The target is a sensor domain-containing protein from Streptomyces.

Target sequence: MARKSGRRLAAVAALLTAVGLTSACGDGTEPADAAKNPGNATSTAAGKPARRTEPLTAAELRPALLTAEQVVGFEITGSSARDGAAEESSYDAEETVSPDACRPVRDATKGDGEETAAAQSTMYRGKSALAPRSTNLLSYSEEAARTRMTLLREALGTCDRFSFSNAFGKAAVTSEVLDAPDLGDDTLRYRTLSRLDEGGFAWKLVTAVRVGGVIATMDVQEVTGPLSPEKLATFKPEPGPDEEVIAGLVENVTDAQGASGR

Starting nanobody, numbered sequentially along the chain: QVQLQESGGGSVQAGGSLKLSCAASGRTEGIYGFGWFRQAPGQDREFVATIEKSGLKRYADSVKGRFTISRDNAKNTGYLQMNSLKPEDTAVYYCAALVAHGSNPSDSFFYWGQGTQVTVSS

Every structure and binding outcome here comes from computation, and nothing has been measured.

## Design 1: F109H

The change modeled here is F109H, and it appears to impair binding. In the starting design, Phe109 of the binder's CDR3 loop rests against the target's Phe164 and Leu196. With histidine, no reliable bound arrangement emerges. Histidine keeps a ring but is smaller and more polar, which probably suits this hydrophobic patch poorly. The starting sequence remains the working design.

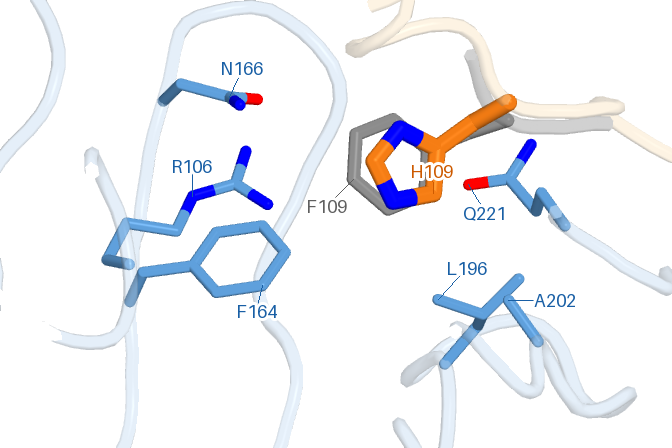
F109H near target Phe164 and Leu196, with the old side chain in gray, the new one in orange and target residues in blue. Throughout, dashed lines are the polar contacts of just the one model drawn; the text follows the consensus of the predictions, so the two can differ.

## Design 2: D107S

If D107S is made, binding is likely to be poorer. Asp107, in CDR3, forms salt bridges with the target's Arg106, Lys110 and Lys204. Serine is shorter and has no charge to offer this basic cluster, a plausible reason why the variant cannot be placed on the target with confidence. Aspartate stays.

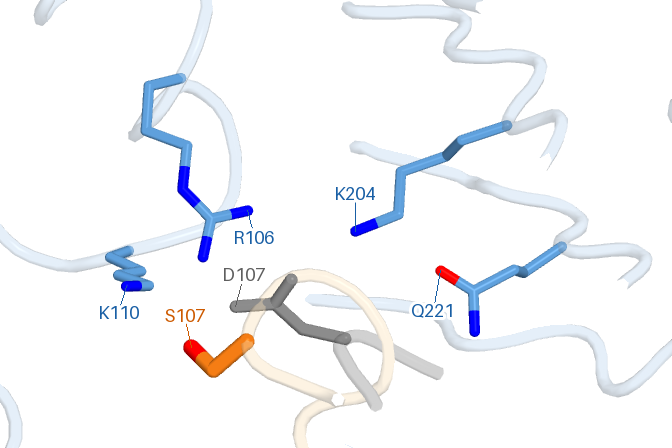
D107S laid onto the earlier pose, with target Arg106, Lys110 and Lys204.

## Design 3: R27M and S103Q

Together, R27M and S103Q make for a binder predicted to be about as good as the working design. In CDR1, Met27 keeps arginine's contacts with target Ala167 and Phe168 and adds Tyr91, while binder Phe47 picks up target Ala129. In CDR3, Gln103 only grazes target Gln120, as serine does. The added contacts bring no evident benefit, and neither change is kept.

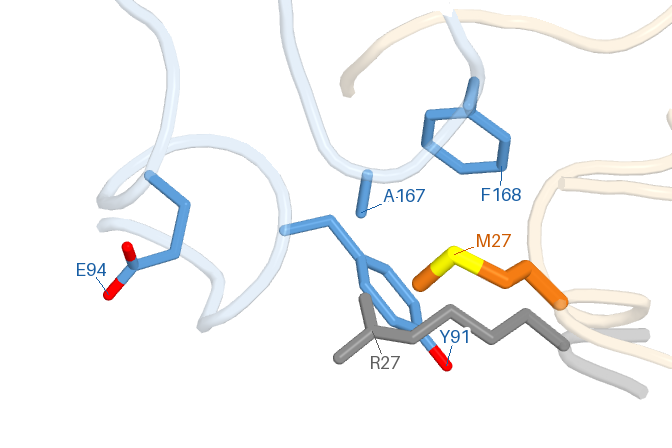
R27M with target Tyr91, Ala167 and Phe168.

## Design 4: F110E

Set against the working design, the F110E variant shows inferior predicted binding. Phe110, in CDR3, lies against the target's Leu130 and Val223. Glutamate leaves the complex without a dependable pose, probably because it removes a broad nonpolar surface and puts a charge beside side chains that cannot compensate for it. Phenylalanine is retained.

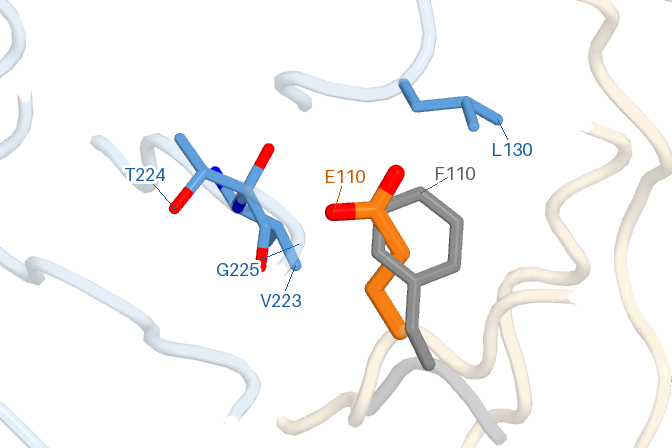
F110E with target Leu130 and Val223.

## Design 5: Y59R

For Y59R, the binding outlook is likely neutral. Neither tyrosine nor arginine at this CDR2 position makes lasting contact with the target, which fits the outcome. Elsewhere, binder His101 gains a hydrogen bond to target Asn166 and binder Tyr111 meets target Glu198, without an overall gain. The working design is unchanged.

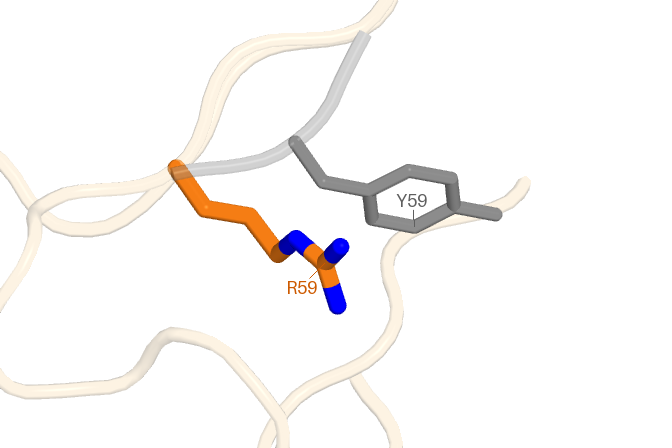
Y59R, with no target residue near enough to be drawn.

## Design 6: S108L

The S108L variant is expected to gain affinity. Both serine and leucine at this CDR3 position make a backbone hydrogen bond to target Gln221, and the added contact is elsewhere, between binder Arg58 and target Ala129. These contacts do not really explain the gain, although leucine may help settle the loop. S108L joins the working design.

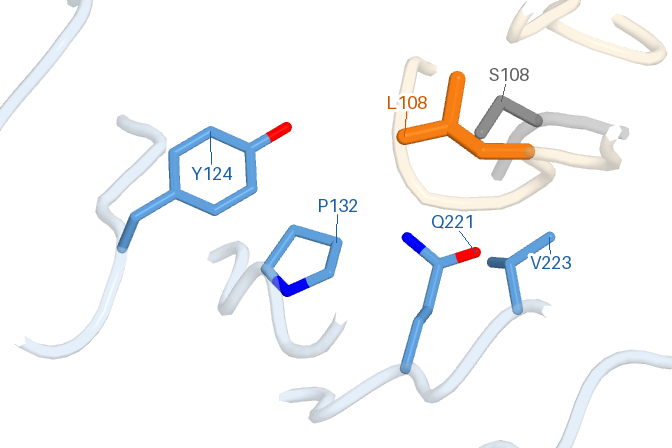
S108L with target Tyr124, Pro132, Gln221 and Val223.

## Design 7: S54A and F109L

Modeled together, S54A and F109L appear to impair binding. Position 54, in CDR2, makes no sustained contact either way. Phe109 now reaches target Phe164, Ser194, Leu196 and Ala202, whereas leucine retains only Phe164. Binder Arg45 gains target Pro226, but the salt bridges from binder Asp44 to target Lys231 and from binder Asp107 to target Lys204 disappear.

As with histidine, a smaller side chain may fill the site at 109 poorly, though S54A could share the blame. Both changes are dropped.

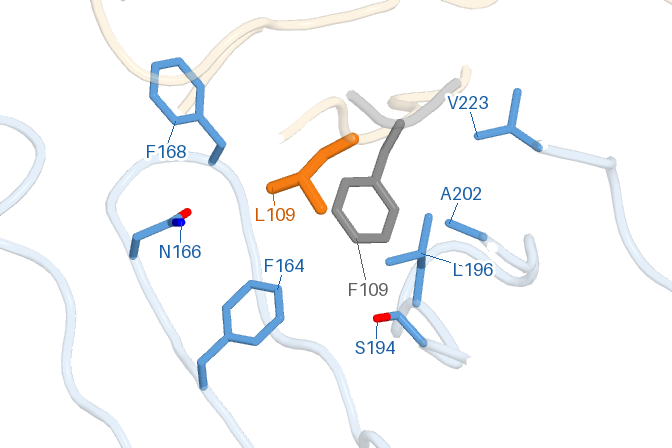
F109L with target Phe164, Ser194, Leu196 and Ala202.

## Design 8: D107N

With D107N, binding is likely to be much poorer. The salt bridges to target Arg106, Lys110 and Lys204 give way to a complex with no trustworthy pose. Asparagine is nearly the same size and shape as aspartate, so this result, taken with D107S, suggests that the negative charge is what matters. Asp107 stays.

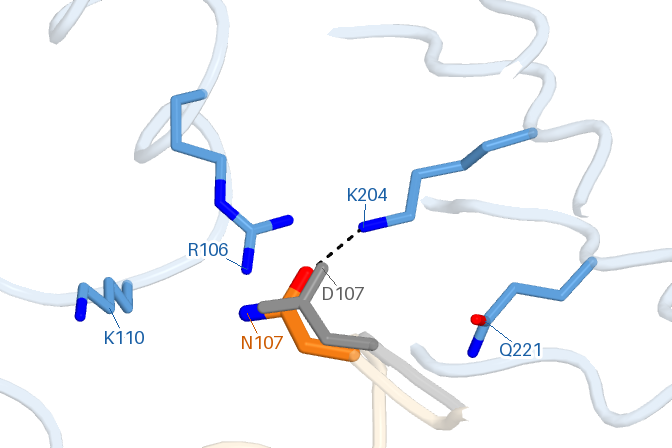
D107N with target Arg106, Lys110 and Lys204.

## Design 9: R58N and L98S

The combination of R58N and L98S makes for a better binder in the prediction. In CDR2, Arg58 contacts target Tyr124, Lys127 and Ala129, while asparagine keeps only Lys127. In CDR3, Leu98 has no consistent partner, but serine sits against target Leu130 and hydrogen bonds to its backbone.

The pose shifts. Binder Tyr32 meets target Pro132, and binder Ser106 bonds to target Ser134 and Asn136, while the Asp107 bridge to target Lys204 and the Leu108 backbone bond to target Gln221 are lost. A small polar residue at 98 may allow a closer fit, but the two effects cannot be separated. Both changes are carried forward.

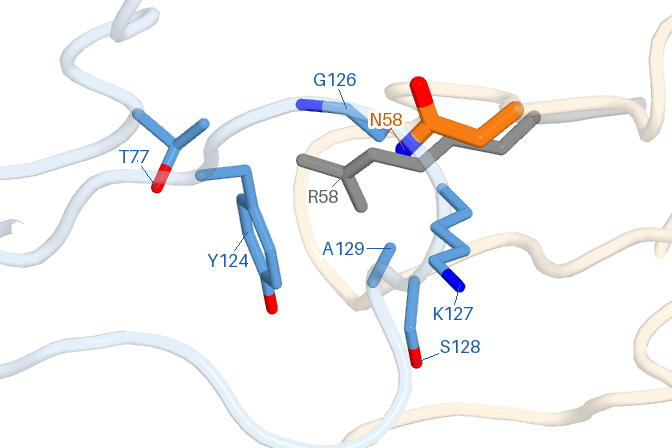
R58N with target Tyr124, Lys127 and Ala129.

## Design 10: H101P

Compared with the working design, H101P shows superior predicted binding. His101, in CDR3, contacts target Tyr91, Asp92 and Phe168, and proline keeps just the aromatic partners. Nearby contacts reshuffle: binder Arg27 loses a salt bridge to target Glu94 but gains Phe168, and binder Phe109 gains target Asn166.

Proline's nonpolar ring suits aromatic neighbors, and its restricted backbone may hold the loop in a favorable shape. H101P enters the working design.

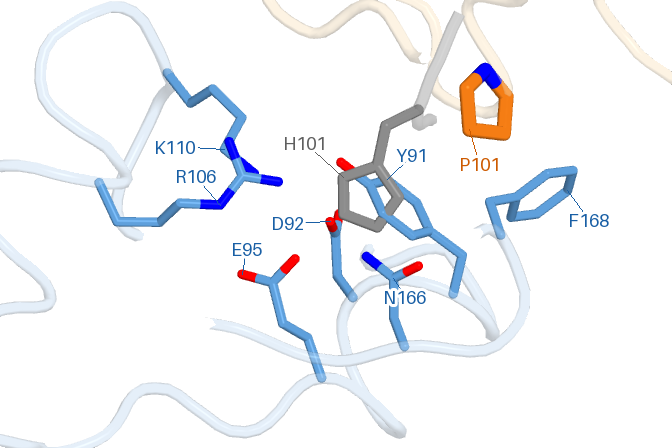
H101P with target Tyr91, Asp92 and Phe168.

## Design 11: L56Y and N58R

For L56Y with N58R, both in CDR2, the binding outlook is likely negative. Tyr56 keeps leucine's contacts with target Glu75 and Tyr124, adds Thr77 and hydrogen bonds to Glu75. Asn58 only skims target Gly126 and Lys127, whereas the restored arginine reaches Tyr124 and bonds to the backbone of Ser128 and Ala129.

Farther away, binder Gln1 loses target Ala167 and Phe168, and binder Ser98 no longer lies against target Leu130. Local gains may therefore come at the expense of the overall fit. Neither change is kept.

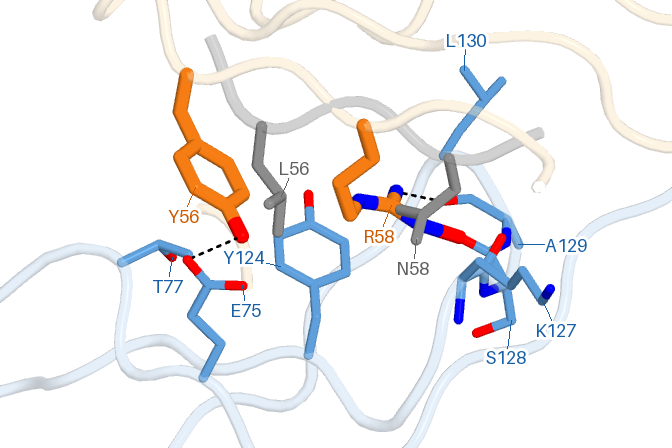
L56Y and N58R with target Glu75, Tyr124, Ser128 and Ala129.

## Design 12: G35W and F110H

The variant carrying G35W and F110H is expected to lose a great deal of affinity. In CDR1, Trp35 presses against target Leu130, which glycine merely brushes. Phe110 spans target Leu130, Ala131, Ala202 and Val223, but histidine keeps only Val223. The pose shifts, and binder Tyr32 parts from target Pro132. Crowding at 35 and weaker hydrophobic contact at 110 could both contribute. The pair is discarded.

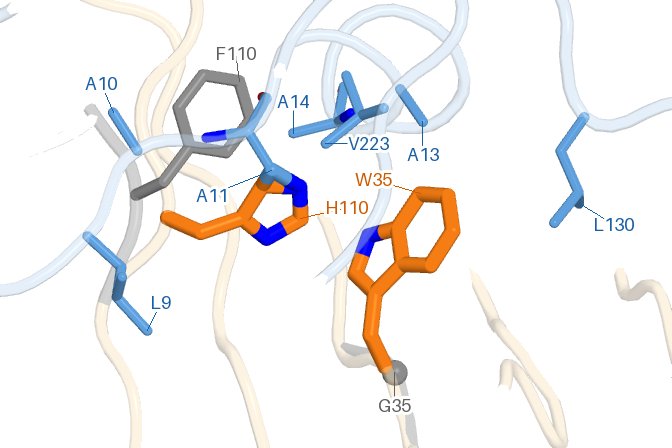
G35W and F110H, with the old binder laid onto the new pose, and target residues including Leu130 and Val223.

## Design 13: Y111E

Y111E, as modeled, appears to impair binding severely. Tyr111, in CDR3, hydrogen bonds to the backbone of target Phe168, which glutamate hardly reaches. Binder Gln1 and Arg27 also lose target Ala167. Glutamate is shorter and lacks both the ring and the hydroxyl donor, so it probably cannot secure this target loop. Tyrosine stays.

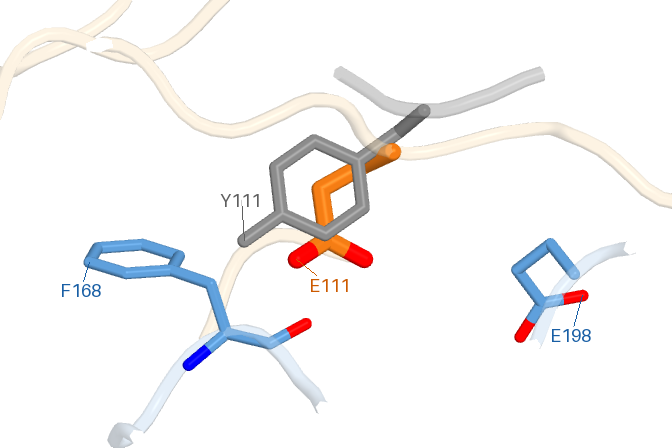
Y111E with target Phe168 and Glu198.

## Design 14: G33S

If G33S is made, binding is likely to be far poorer. Gly33, in CDR1, has only marginal contact with target Leu130, yet the serine variant finds no convincing pose. That contact alone does not explain so large an effect. There may be no room for a side chain, or the loop may need a backbone shape that favors glycine. The change is dropped.

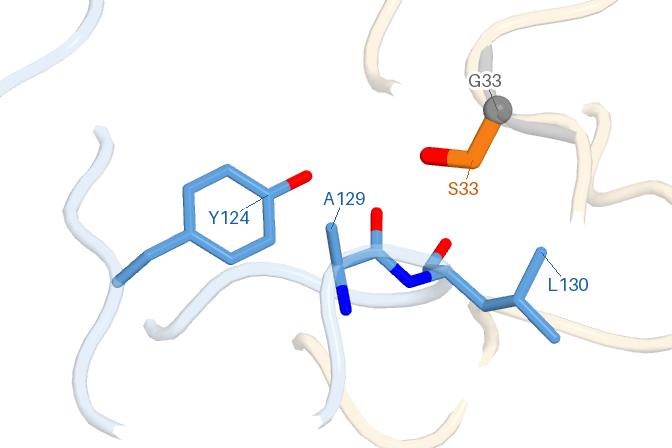
G33S laid onto the earlier pose, with target Tyr124, Ala129 and Leu130.

## Design 15: G35K

G35K makes for a much worse binder in the model. Glycine's light touch on target Leu130 becomes an equally faint one between lysine and target Val223. Binder Tyr32 loses target Pro132, as in the design containing G35W, and binder Gln1 and Arg27 lose target Ala167. Bulk may be unwelcome here, and lysine also brings a charge into nonpolar surroundings. Gly35 is retained.

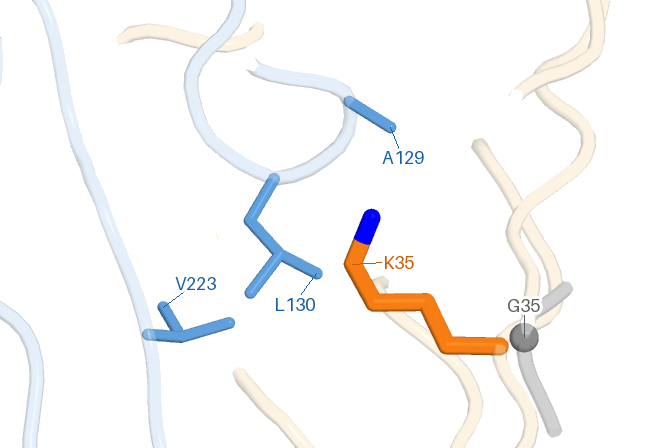
G35K with target Ala129, Leu130 and Val223.

## Design 16: F110R and Y111I

Against the working design, F110R with Y111I shows far inferior predicted binding. Phe110's contacts with target Leu130, Ala131, Ala202 and Val223, and Tyr111's bond to the target Phe168 backbone, give way to an uncertain pose. Arginine puts a charge on a hydrophobic patch, and isoleucine's side chain cannot hydrogen bond, so either could be responsible. Neither is kept.

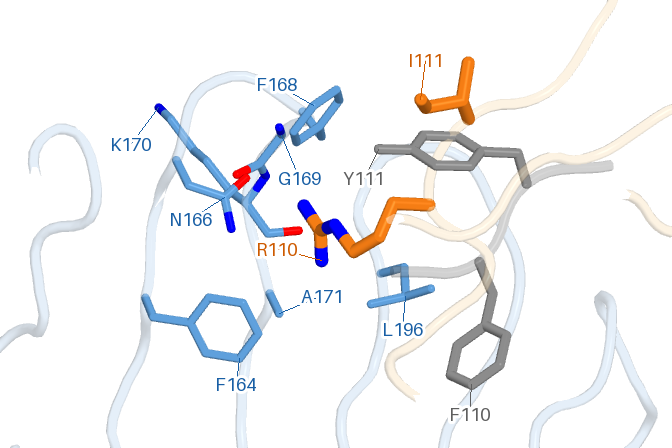
F110R and Y111I with target Phe164, Asn166, Phe168 and Leu196.

## The final design

The best design overall is design 10, which carries R58N, L98S, H101P and S108L. It has a confidently modeled interface and is predicted to bind far better than the starting nanobody.

Final sequence: QVQLQESGGGSVQAGGSLKLSCAASGRTEGIYGFGWFRQAPGQDREFVATIEKSGLKNYADSVKGRFTISRDNAKNTGYLQMNSLKPEDTAVYYCAASVAPGSNPSDLFFYWGQGTQVTVSS

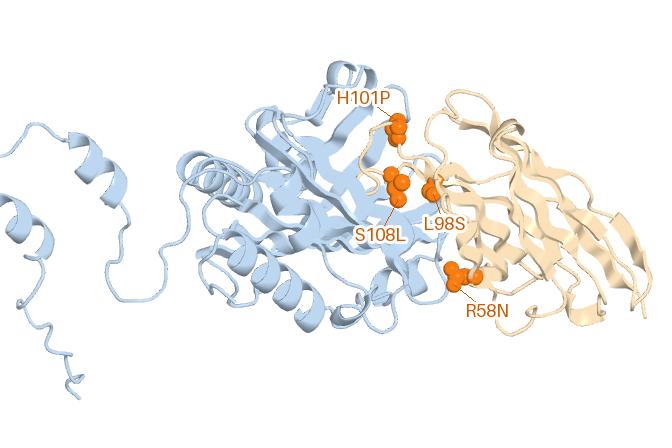
The final complex, with the target in pale blue, the binder in pale orange and the changed side chains as orange spheres.

## What this target wants

The predictions favor an interface carried mainly by the binder's CDR3. Position 107 needs a negative charge, with aspartate facing target Arg106 and Lys110. Positions 109 and 110 favor large, nonpolar aromatic side chains, the first against target Phe164 and its neighbors, the second across target Leu130, Ala131, Ala202 and Val223. Tyrosine at 111 supplies a hydrogen bond to the target's Phe168 backbone.

Around this core, the models prefer proline at binder position 101, beside target Tyr91 and Phe168, and leucine at 108, which ends up against target Ala131. Serine at 98, bonded to the target's Leu130 backbone, is favored together with asparagine at 58. Binder positions 27, 59 and 103 appear tolerant of the changes tried.

The predictions argue against neutralizing binder position 107, putting smaller or more polar residues at 109 to 111, and replacing the glycines at 33 and 35 near target Leu130. They also caution against enlarging CDR2 side chains simply to add contacts, since a richer local interface can accompany weaker predicted binding overall.